Editing a minibinder against a Paraburkholderia transcriptional regulator

The target is a transcriptional regulator from Paraburkholderia, or possibly one domain of it.

Target sequence: MGVLGAGVGASLAPSAAHAASLDVREIQTQSRHTFRYTCAAGKTFKVTYINGTNGQSFALVPVEGRNLLFVGVIAASGVKYVADRYTWWTKGPGADLYDAMNEDSPKPIVSGCATIMR

Starting binder, the first reference: QENLEEIEEFMREFFEKYPDEIRMMALMHGKKSSRAYRAVYEFFKDKYKKEKGESLESEEIFERFARLLKEFMEELERQ

A model of the two together, with the target as the first chain:
Amino acid sequence: MGVLGAGVGASLAPSAAHAASLDVREIQTQSRHTFRYTCAAGKTFKVTYINGTNGQSFALVPVEGRNLLFVGVIAASGVKYVADRYTWWTKGPGADLYDAMNEDSPKPIVSGCATIMR
Amino acid sequence: QENLEEIEEFMREFFEKYPDEIRMMALMHGKKSSRAYRAVYEFFKDKYKKEKGESLESEEIFERFARLLKEFMEELERQ
Repeated sequence: MGVLGAGVGASLAPSAAHAASLDVREIQTQSRHTFRYTCAAGKTFKVTYINGTNGQSFALVPVEGRNLLFVGVIAASGVKYVADRYTWWTKGPGADLYDAMNEDSPKPIVSGCATIMR
Repeated sequence: QENLEEIEEFMREFFEKYPDEIRMMALMHGKKSSRAYRAVYEFFKDKYKKEKGESLESEEIFERFARLLKEFMEELERQ
């Protein structure tokens, strides 16, 4: 029973191509905070706010079972975050979610949201 | 319309009554950002209108509010 000499055969197992996370290195995170919202009809979900060192701001908001990345924009009232047809519009501790393509527009599709205080 | 001193007393009461909401908005939008300051000021204006029945439209009032808010935020960081 001989021990075969170790061949240095680097058969690296092929890495399966995995979906990588989005990496935008030009934007560094200054802060990241998650808040739980409770809305009309008892709907509840979490929103993660991300503030960049470059002065941009973002919100991760669940819309129809998907977390979408919203970008903060200039607003005359409140603080608005937008992702495609959707607007997450915050005013103080409250917020509403809008969909510009919804048949009931301009009514919000998720309304009366407020953060749960610790 | 009430004078600035009376409005300022309402500001101080507001900071005492809503410190958690103010901290939350600062964390959401960035502690020193103009977005956070405007958000807190709009929340203050809503409370003032509900209690006094008047809308606050003066830039002087906002500037005083922003200065007091900065002091309040610095006090919170020292705790």

All structures and effects on binding here are a prediction model's estimates, presumably sensible but never measured.

Problem 1. How does the binder fare with D20Q+M24Y+R35E+E42D, in helices 2 and 3?

Solution. Predicted binding is weaker. Q20 loses target M117, and Y24 keeps target F35 and M117 but not P93 or T115. E35 gives up arginine's hydrogen bonds to target G55 and S57, a plausible cost. D42 still bonds to the target G78 backbone but leaves S77. The reference stays.

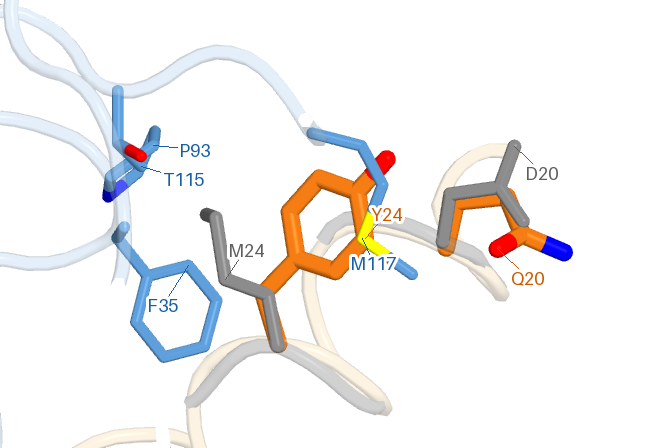
M24Y and D20Q, with old side chains gray and new ones orange, beside target F35, P93, T115 and M117 in blue. Only one of the repeated predictions is pictured each time, with dashes for its possible hydrogen bonds; a bond that most other predictions lack is treated as absent in the text.

Problem 2. What does M25Y+R35K do?

Solution. It gives a predicted loss and is dropped. Y25 lies against target G92, as methionine does. K35 keeps the positive charge but only grazes target G55, S57 and V79, suggesting that charge alone cannot replace arginine's branched, hydrogen-bonding tip.

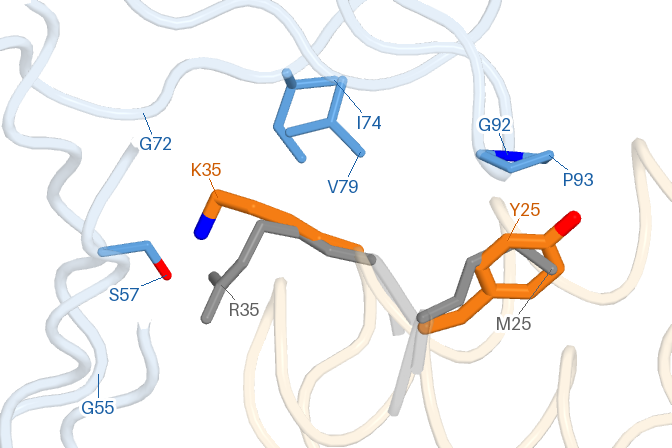
R35K and M25Y near target G55, S57, V79 and G92.

Problem 3. What follows from M25R+G30A+R35W+F43L?

Solution. A large predicted loss leaves the reference in place. The variant cannot be placed reliably, so its contacts are unknown. The edits remove R35's polar tip, alter the residues facing target G92 and P93, and replace a flexible loop glycine near target N51. Any could contribute.

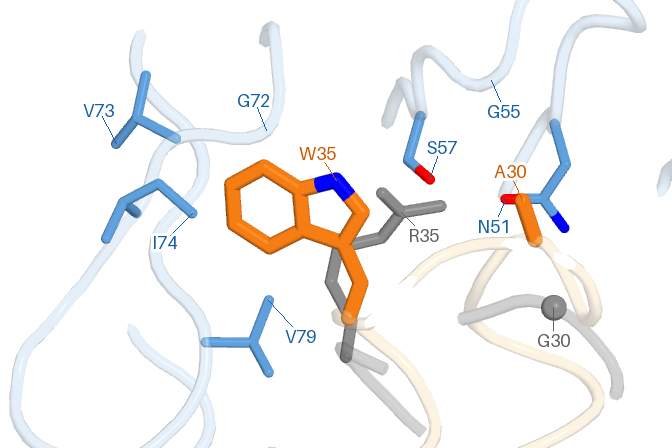
R35W and G30A with target N51, G55, S57 and V79.

Problem 4. How does M24Q+M25R+M28E+R35K compare with the reference?

Solution. It is expected to reduce affinity sharply and is discarded. In the reference, the three methionines cover target F35, Y49, G92 and P93. Polar or charged replacements probably suit this largely nonpolar surface poorly, though no dependable bound structure emerges.

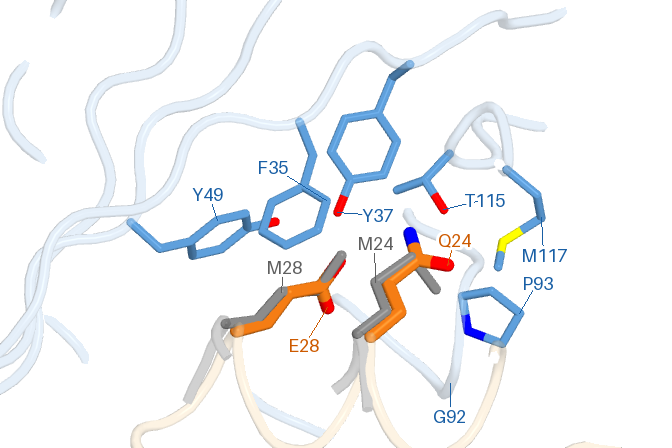
M28E and M24Q overlaid on the reference pose, with target F35, Y49, P93 and M117.

Problem 5. What is the effect of E42S+F43W, in helix 3?

Solution. This step is a predicted gain and becomes the reference. S42 loses the packing on target S77 but keeps the hydrogen bond to its G78 backbone. W43 extends from target P93 onto G92, where the absence of a side chain may welcome a broad, flat ring. Binder E21 and R23 also pick up target P93 and M117, respectively. Neither edit is tested alone.

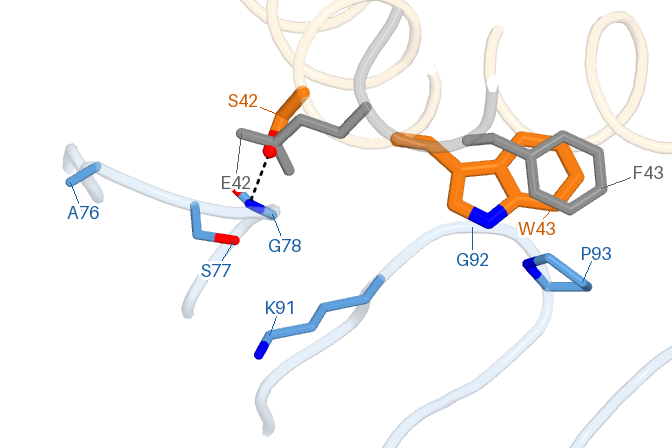
E42S and F43W beside target S77, G78, G92 and P93.

Problem 6. What happens with M24A+M25I+L27E+R35K?

Solution. Predicted binding is essentially unchanged, so the reference stays. M24 touches target F35, P93, T115, I116 and M117, whereas A24 keeps only F35. I25 stays on target G92, E27 keeps target H33 but loses M117, and K35 trades target S57 and V79 for a backbone hydrogen bond to G55. M24's wide reach seems dispensable, though opposing effects may cancel.

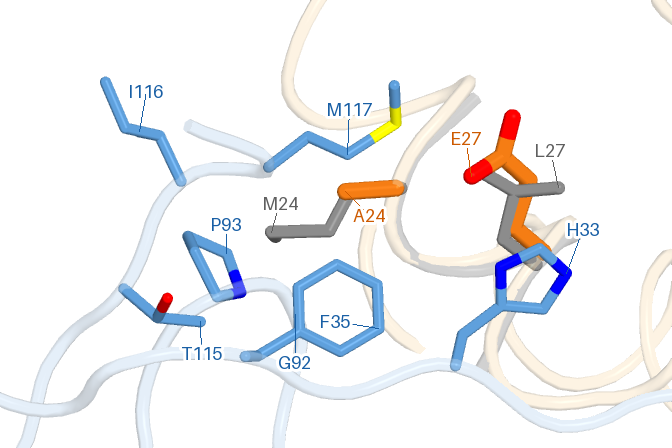
M24A and L27E near target H33, F35, P93 and M117.

Problem 7. How does M25H+M28W+S42Q+W43N fare?

Solution. It is computed to be very unfavorable, with no trustworthy placement, and is dropped. Tryptophan may be too bulky for M28's site on target F35 and Y49, while asparagine lacks the ring that covers target G92 and P93.

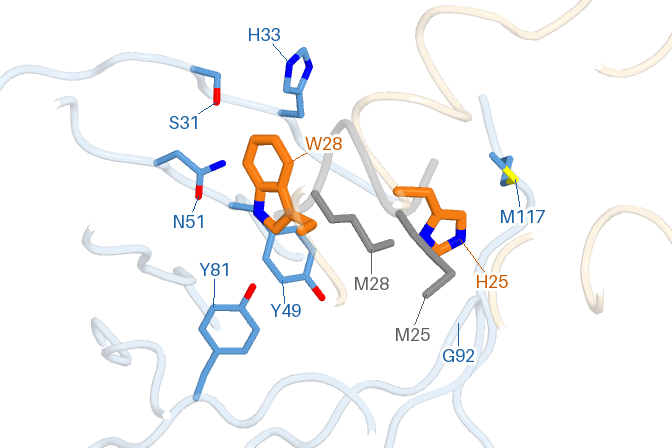
M28W and M25H with target H33, Y49, N51 and G92.

Problem 8. What comes of E21V+R23E+M25V+A39V?

Solution. Predicted binding is much weaker, and the reference stands. V21 and V25 retain target P93 and G92, E23 swaps target M117 for a salt bridge with R118, and V39 settles onto target V79. These contacts do not explain the loss. Three new valines, which favor helices poorly, might strain the binder.

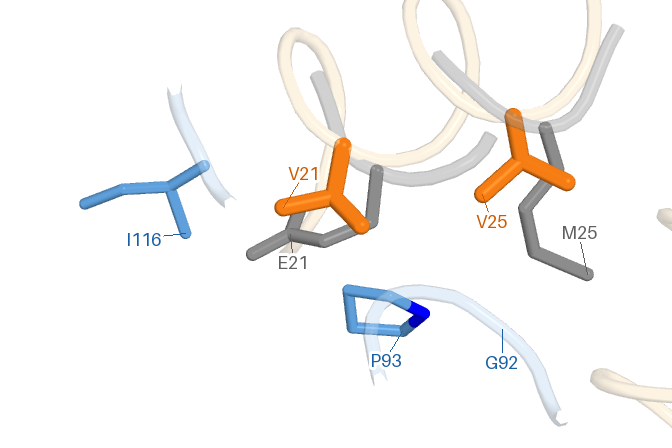
M25V and E21V beside target G92, P93 and I116.

Problem 9. What does E21R+R23Q+L27S+R35Q do?

Solution. The step is rejected with a large predicted loss, and its binding geometry is uncertain. Serine offers little to replace L27's packing on target H33 and M117, and glutamine may fall short of R35's hold on target S57 and V79.

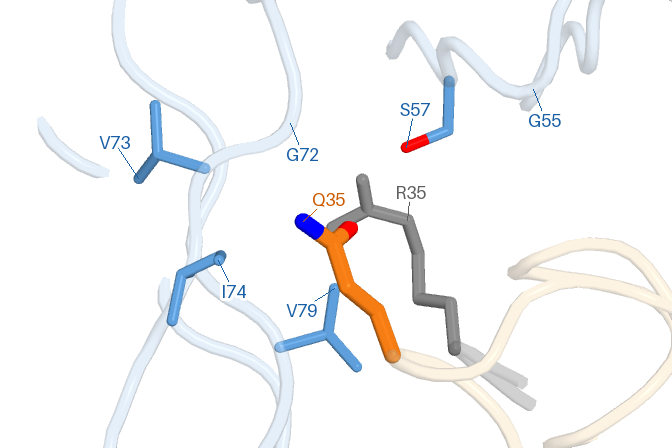
R35Q with target G55, S57, I74 and V79.

Problem 10. How does E21D+R23W+L27I+M28F, all in helix 2, compare?

Solution. It is expected to reduce affinity greatly and is not kept. Positions 27 and 28, which face target H33, F35 and Y49 in the reference, remain hydrophobic. Shape may therefore matter too, but the modelled complex is too uncertain to tell.

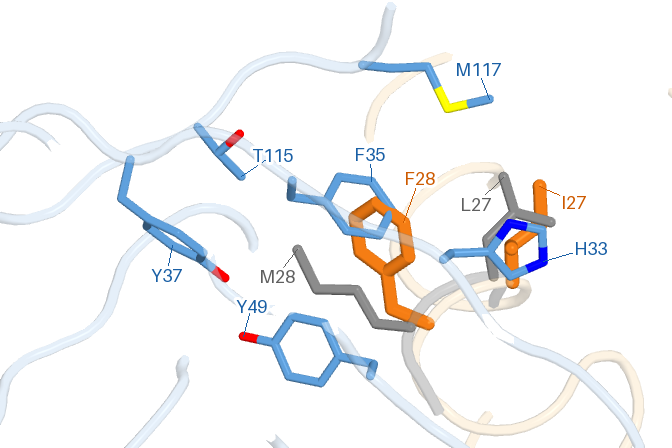
M28F and L27I overlaid on the reference pose, with target H33, F35, Y49 and M117.

Problem 11. What follows from R23P+M24L+M28V+H29R, in the same helix?

Solution. Predicted binding is far weaker, without a credible docking, so the reference holds. Proline can break the helix, valine shortens the side chain facing target F35 and Y49, and arginine replaces a histidine that touches target V79 and hydrogen-bonds to Y81. Their effects cannot be separated.

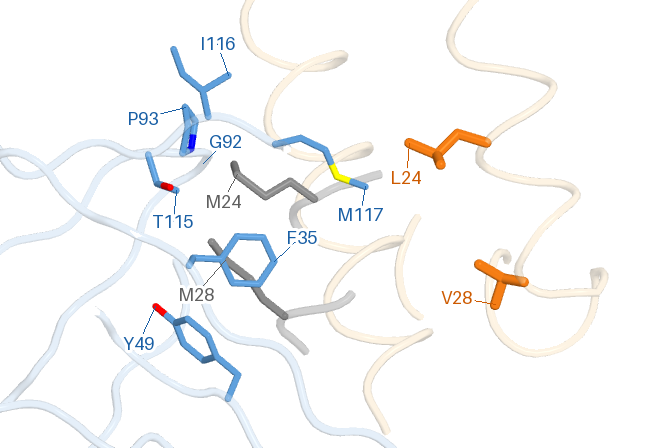
M28V and M24L overlaid on the reference pose, with target F35, Y49, P93 and M117.

Problem 12. What is the effect of E21D+L27A+M28L+S42A?

Solution. A large predicted loss rules it out, and the new contacts are unresolved. The alanines remove L27's bulk beside target H33 and S42's hydroxyl beside target G78. Branched leucine may also fit target F35 and Y49 less well than flexible methionine.

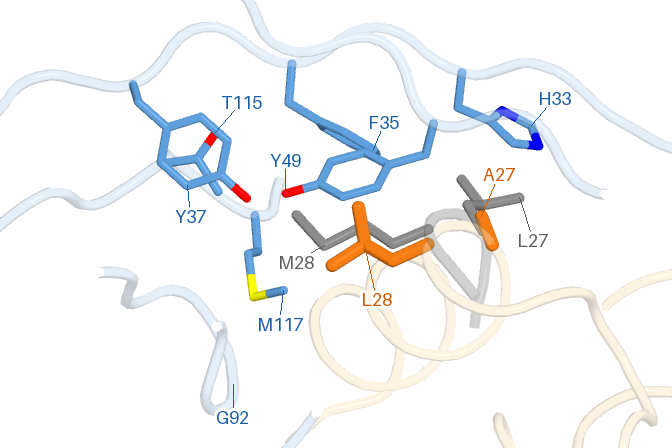
M28L and L27A near target H33, F35, Y49 and M117.

Problem 13. How does L27P+R35A+S42A+D46E fare?

Solution. It is computed to be strongly unfavorable and is discarded, with no clear binding mode. Proline probably distorts helix 2 at target H33, and alanine side chains cannot hydrogen-bond to target S57 or G78. Binder D46 only brushes target S77 in the reference.

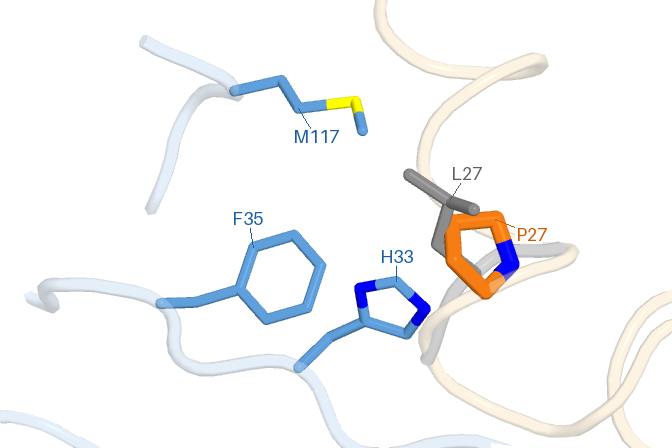
L27P with target H33, F35 and M117.

Problem 14. What happens with E21Y+L27Q+M28K+R35E?

Solution. Expected affinity falls steeply, and the reference stays. No reliable complex is found. Likely costs are a charge at the site facing target F35 and Y49, and the removal of arginine from target S57 and V79.

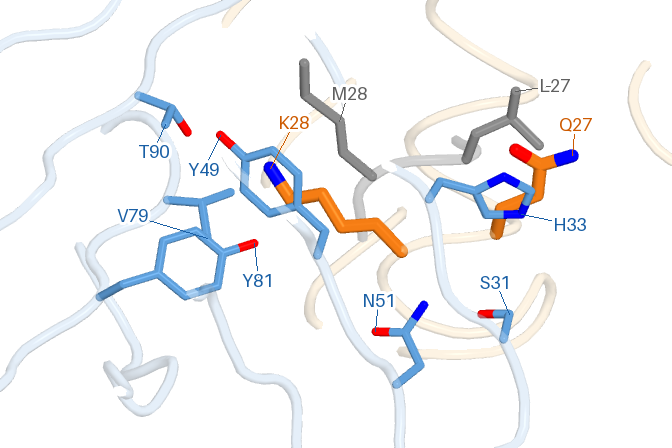
M28K and L27Q with target H33, Y49, N51 and Y81.

Problem 15. What does D20L+M28T do?

Solution. It brings a large predicted loss and is dropped. L20 gains packing on target R118. T28 keeps target Y49 and the backbone hydrogen bond to target N51 but loses target F35, while binder R35 slips off target V79. Threonine's short reach is the likelier cause, given the other steps that replace M28.

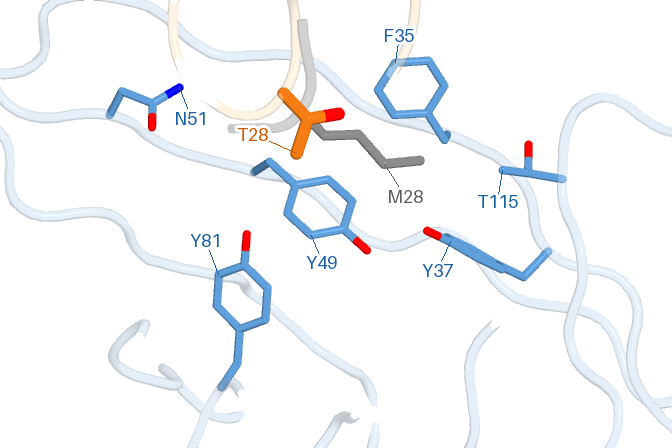
M28T beside target F35, Y49, N51 and Y81.

Problem 16. How does M24A+M25I+R38H+E63R compare?

Solution. It is expected to enhance affinity and becomes the reference. A24 keeps target F35 and M117 while releasing P93, T115 and I116, and I25 still rests on target G92. Positions 38 in helix 3 and 63 in helix 4 make no lasting target contact before or after, so contacts do not explain the gain. Step 6 shares M24A+M25I: either L27E+R35K masks a benefit there, or R38H+E63R helps indirectly here.

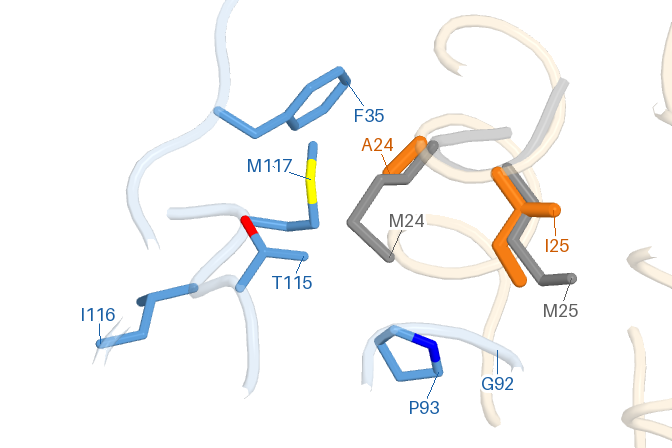
M24A and M25I near target F35, G92, P93 and M117.

Problem 17. What comes of I25M+L27I+K31Y+W43F?

Solution. Predicted binding is much weaker, so the edits are dropped. M25 keeps target G92, F43 keeps target G92 and P93, and loop position 31 still has no stable contact. I27 spreads from target H33 onto F35 and M117, while binder A24 loses target F35. That rearrangement or the smaller ring at 43 may be responsible.

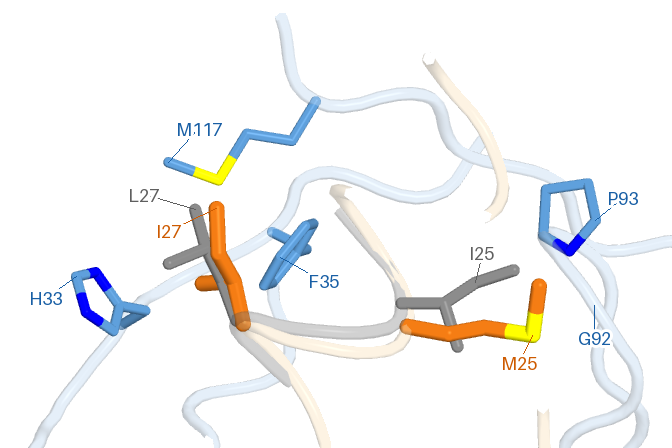
L27I and I25M beside target H33, F35, G92 and M117.

Problem 18. What is the effect of A24K+R35L?

Solution. The step is computed to be unfavorable and is not kept. K24 holds target F35 but loses M117. L35 lies against target I74 and V79, and binder H38 also reaches I74, but the hydrogen bonds to target N51, G55 and S57 disappear. Added packing apparently does not make up for these losses.

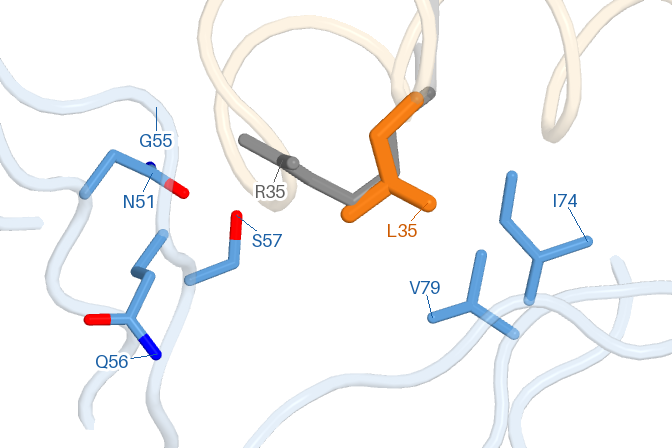
R35L with target N51, G55, S57, I74 and V79.

The best design comes from step 16 and carries M24A+M25I+R38H+E42S+F43W+E63R. Its interface is confidently modelled, and its predicted binding is far stronger than the starting binder's.

Final sequence: QENLEEIEEFMREFFEKYPDEIRAIALMHGKKSSRAYHAVYSWFKDKYKKEKGESLESEEIFRRFARLLKEFMEELERQ

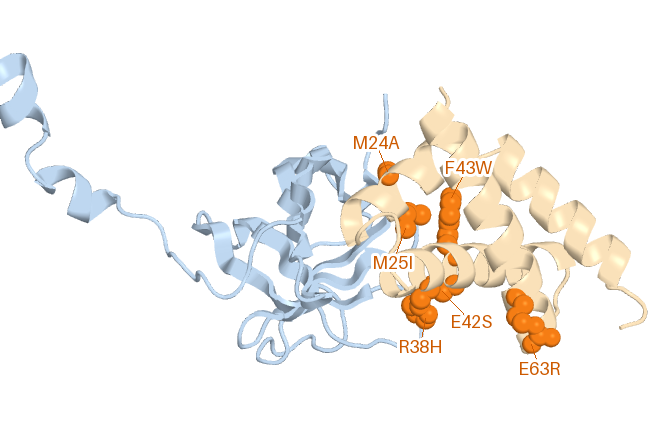
The final complex, with the target pale blue, the binder pale orange and side chains that differ from the start as orange spheres.

The predictions favor a binder whose helices 2 and 3 cover the target's strands and neighboring loops. Helix 2 does best with flexible methionine at 28, against target F35 and Y49. Every step replacing it is a large predicted loss, though always alongside other edits. Around it, the favored design has leucine at 27 on target H33, histidine at 29 bonding to target Y81, isoleucine at 25 on target G92 and glutamate at 21 against target P93. Alanine suffices at 24.

In helix 3, the predictions favor arginine at 35 for hydrogen bonds to target N51, G55 and S57, a small hydrogen-bonding residue at 42 for the target G78 backbone, and a broad aromatic ring at 43 over target G92 and P93. They disfavor combinations that put proline or several valines into these helices, bring charge, branching or rings to position 28, or strip position 35 of its hydrogen bonds.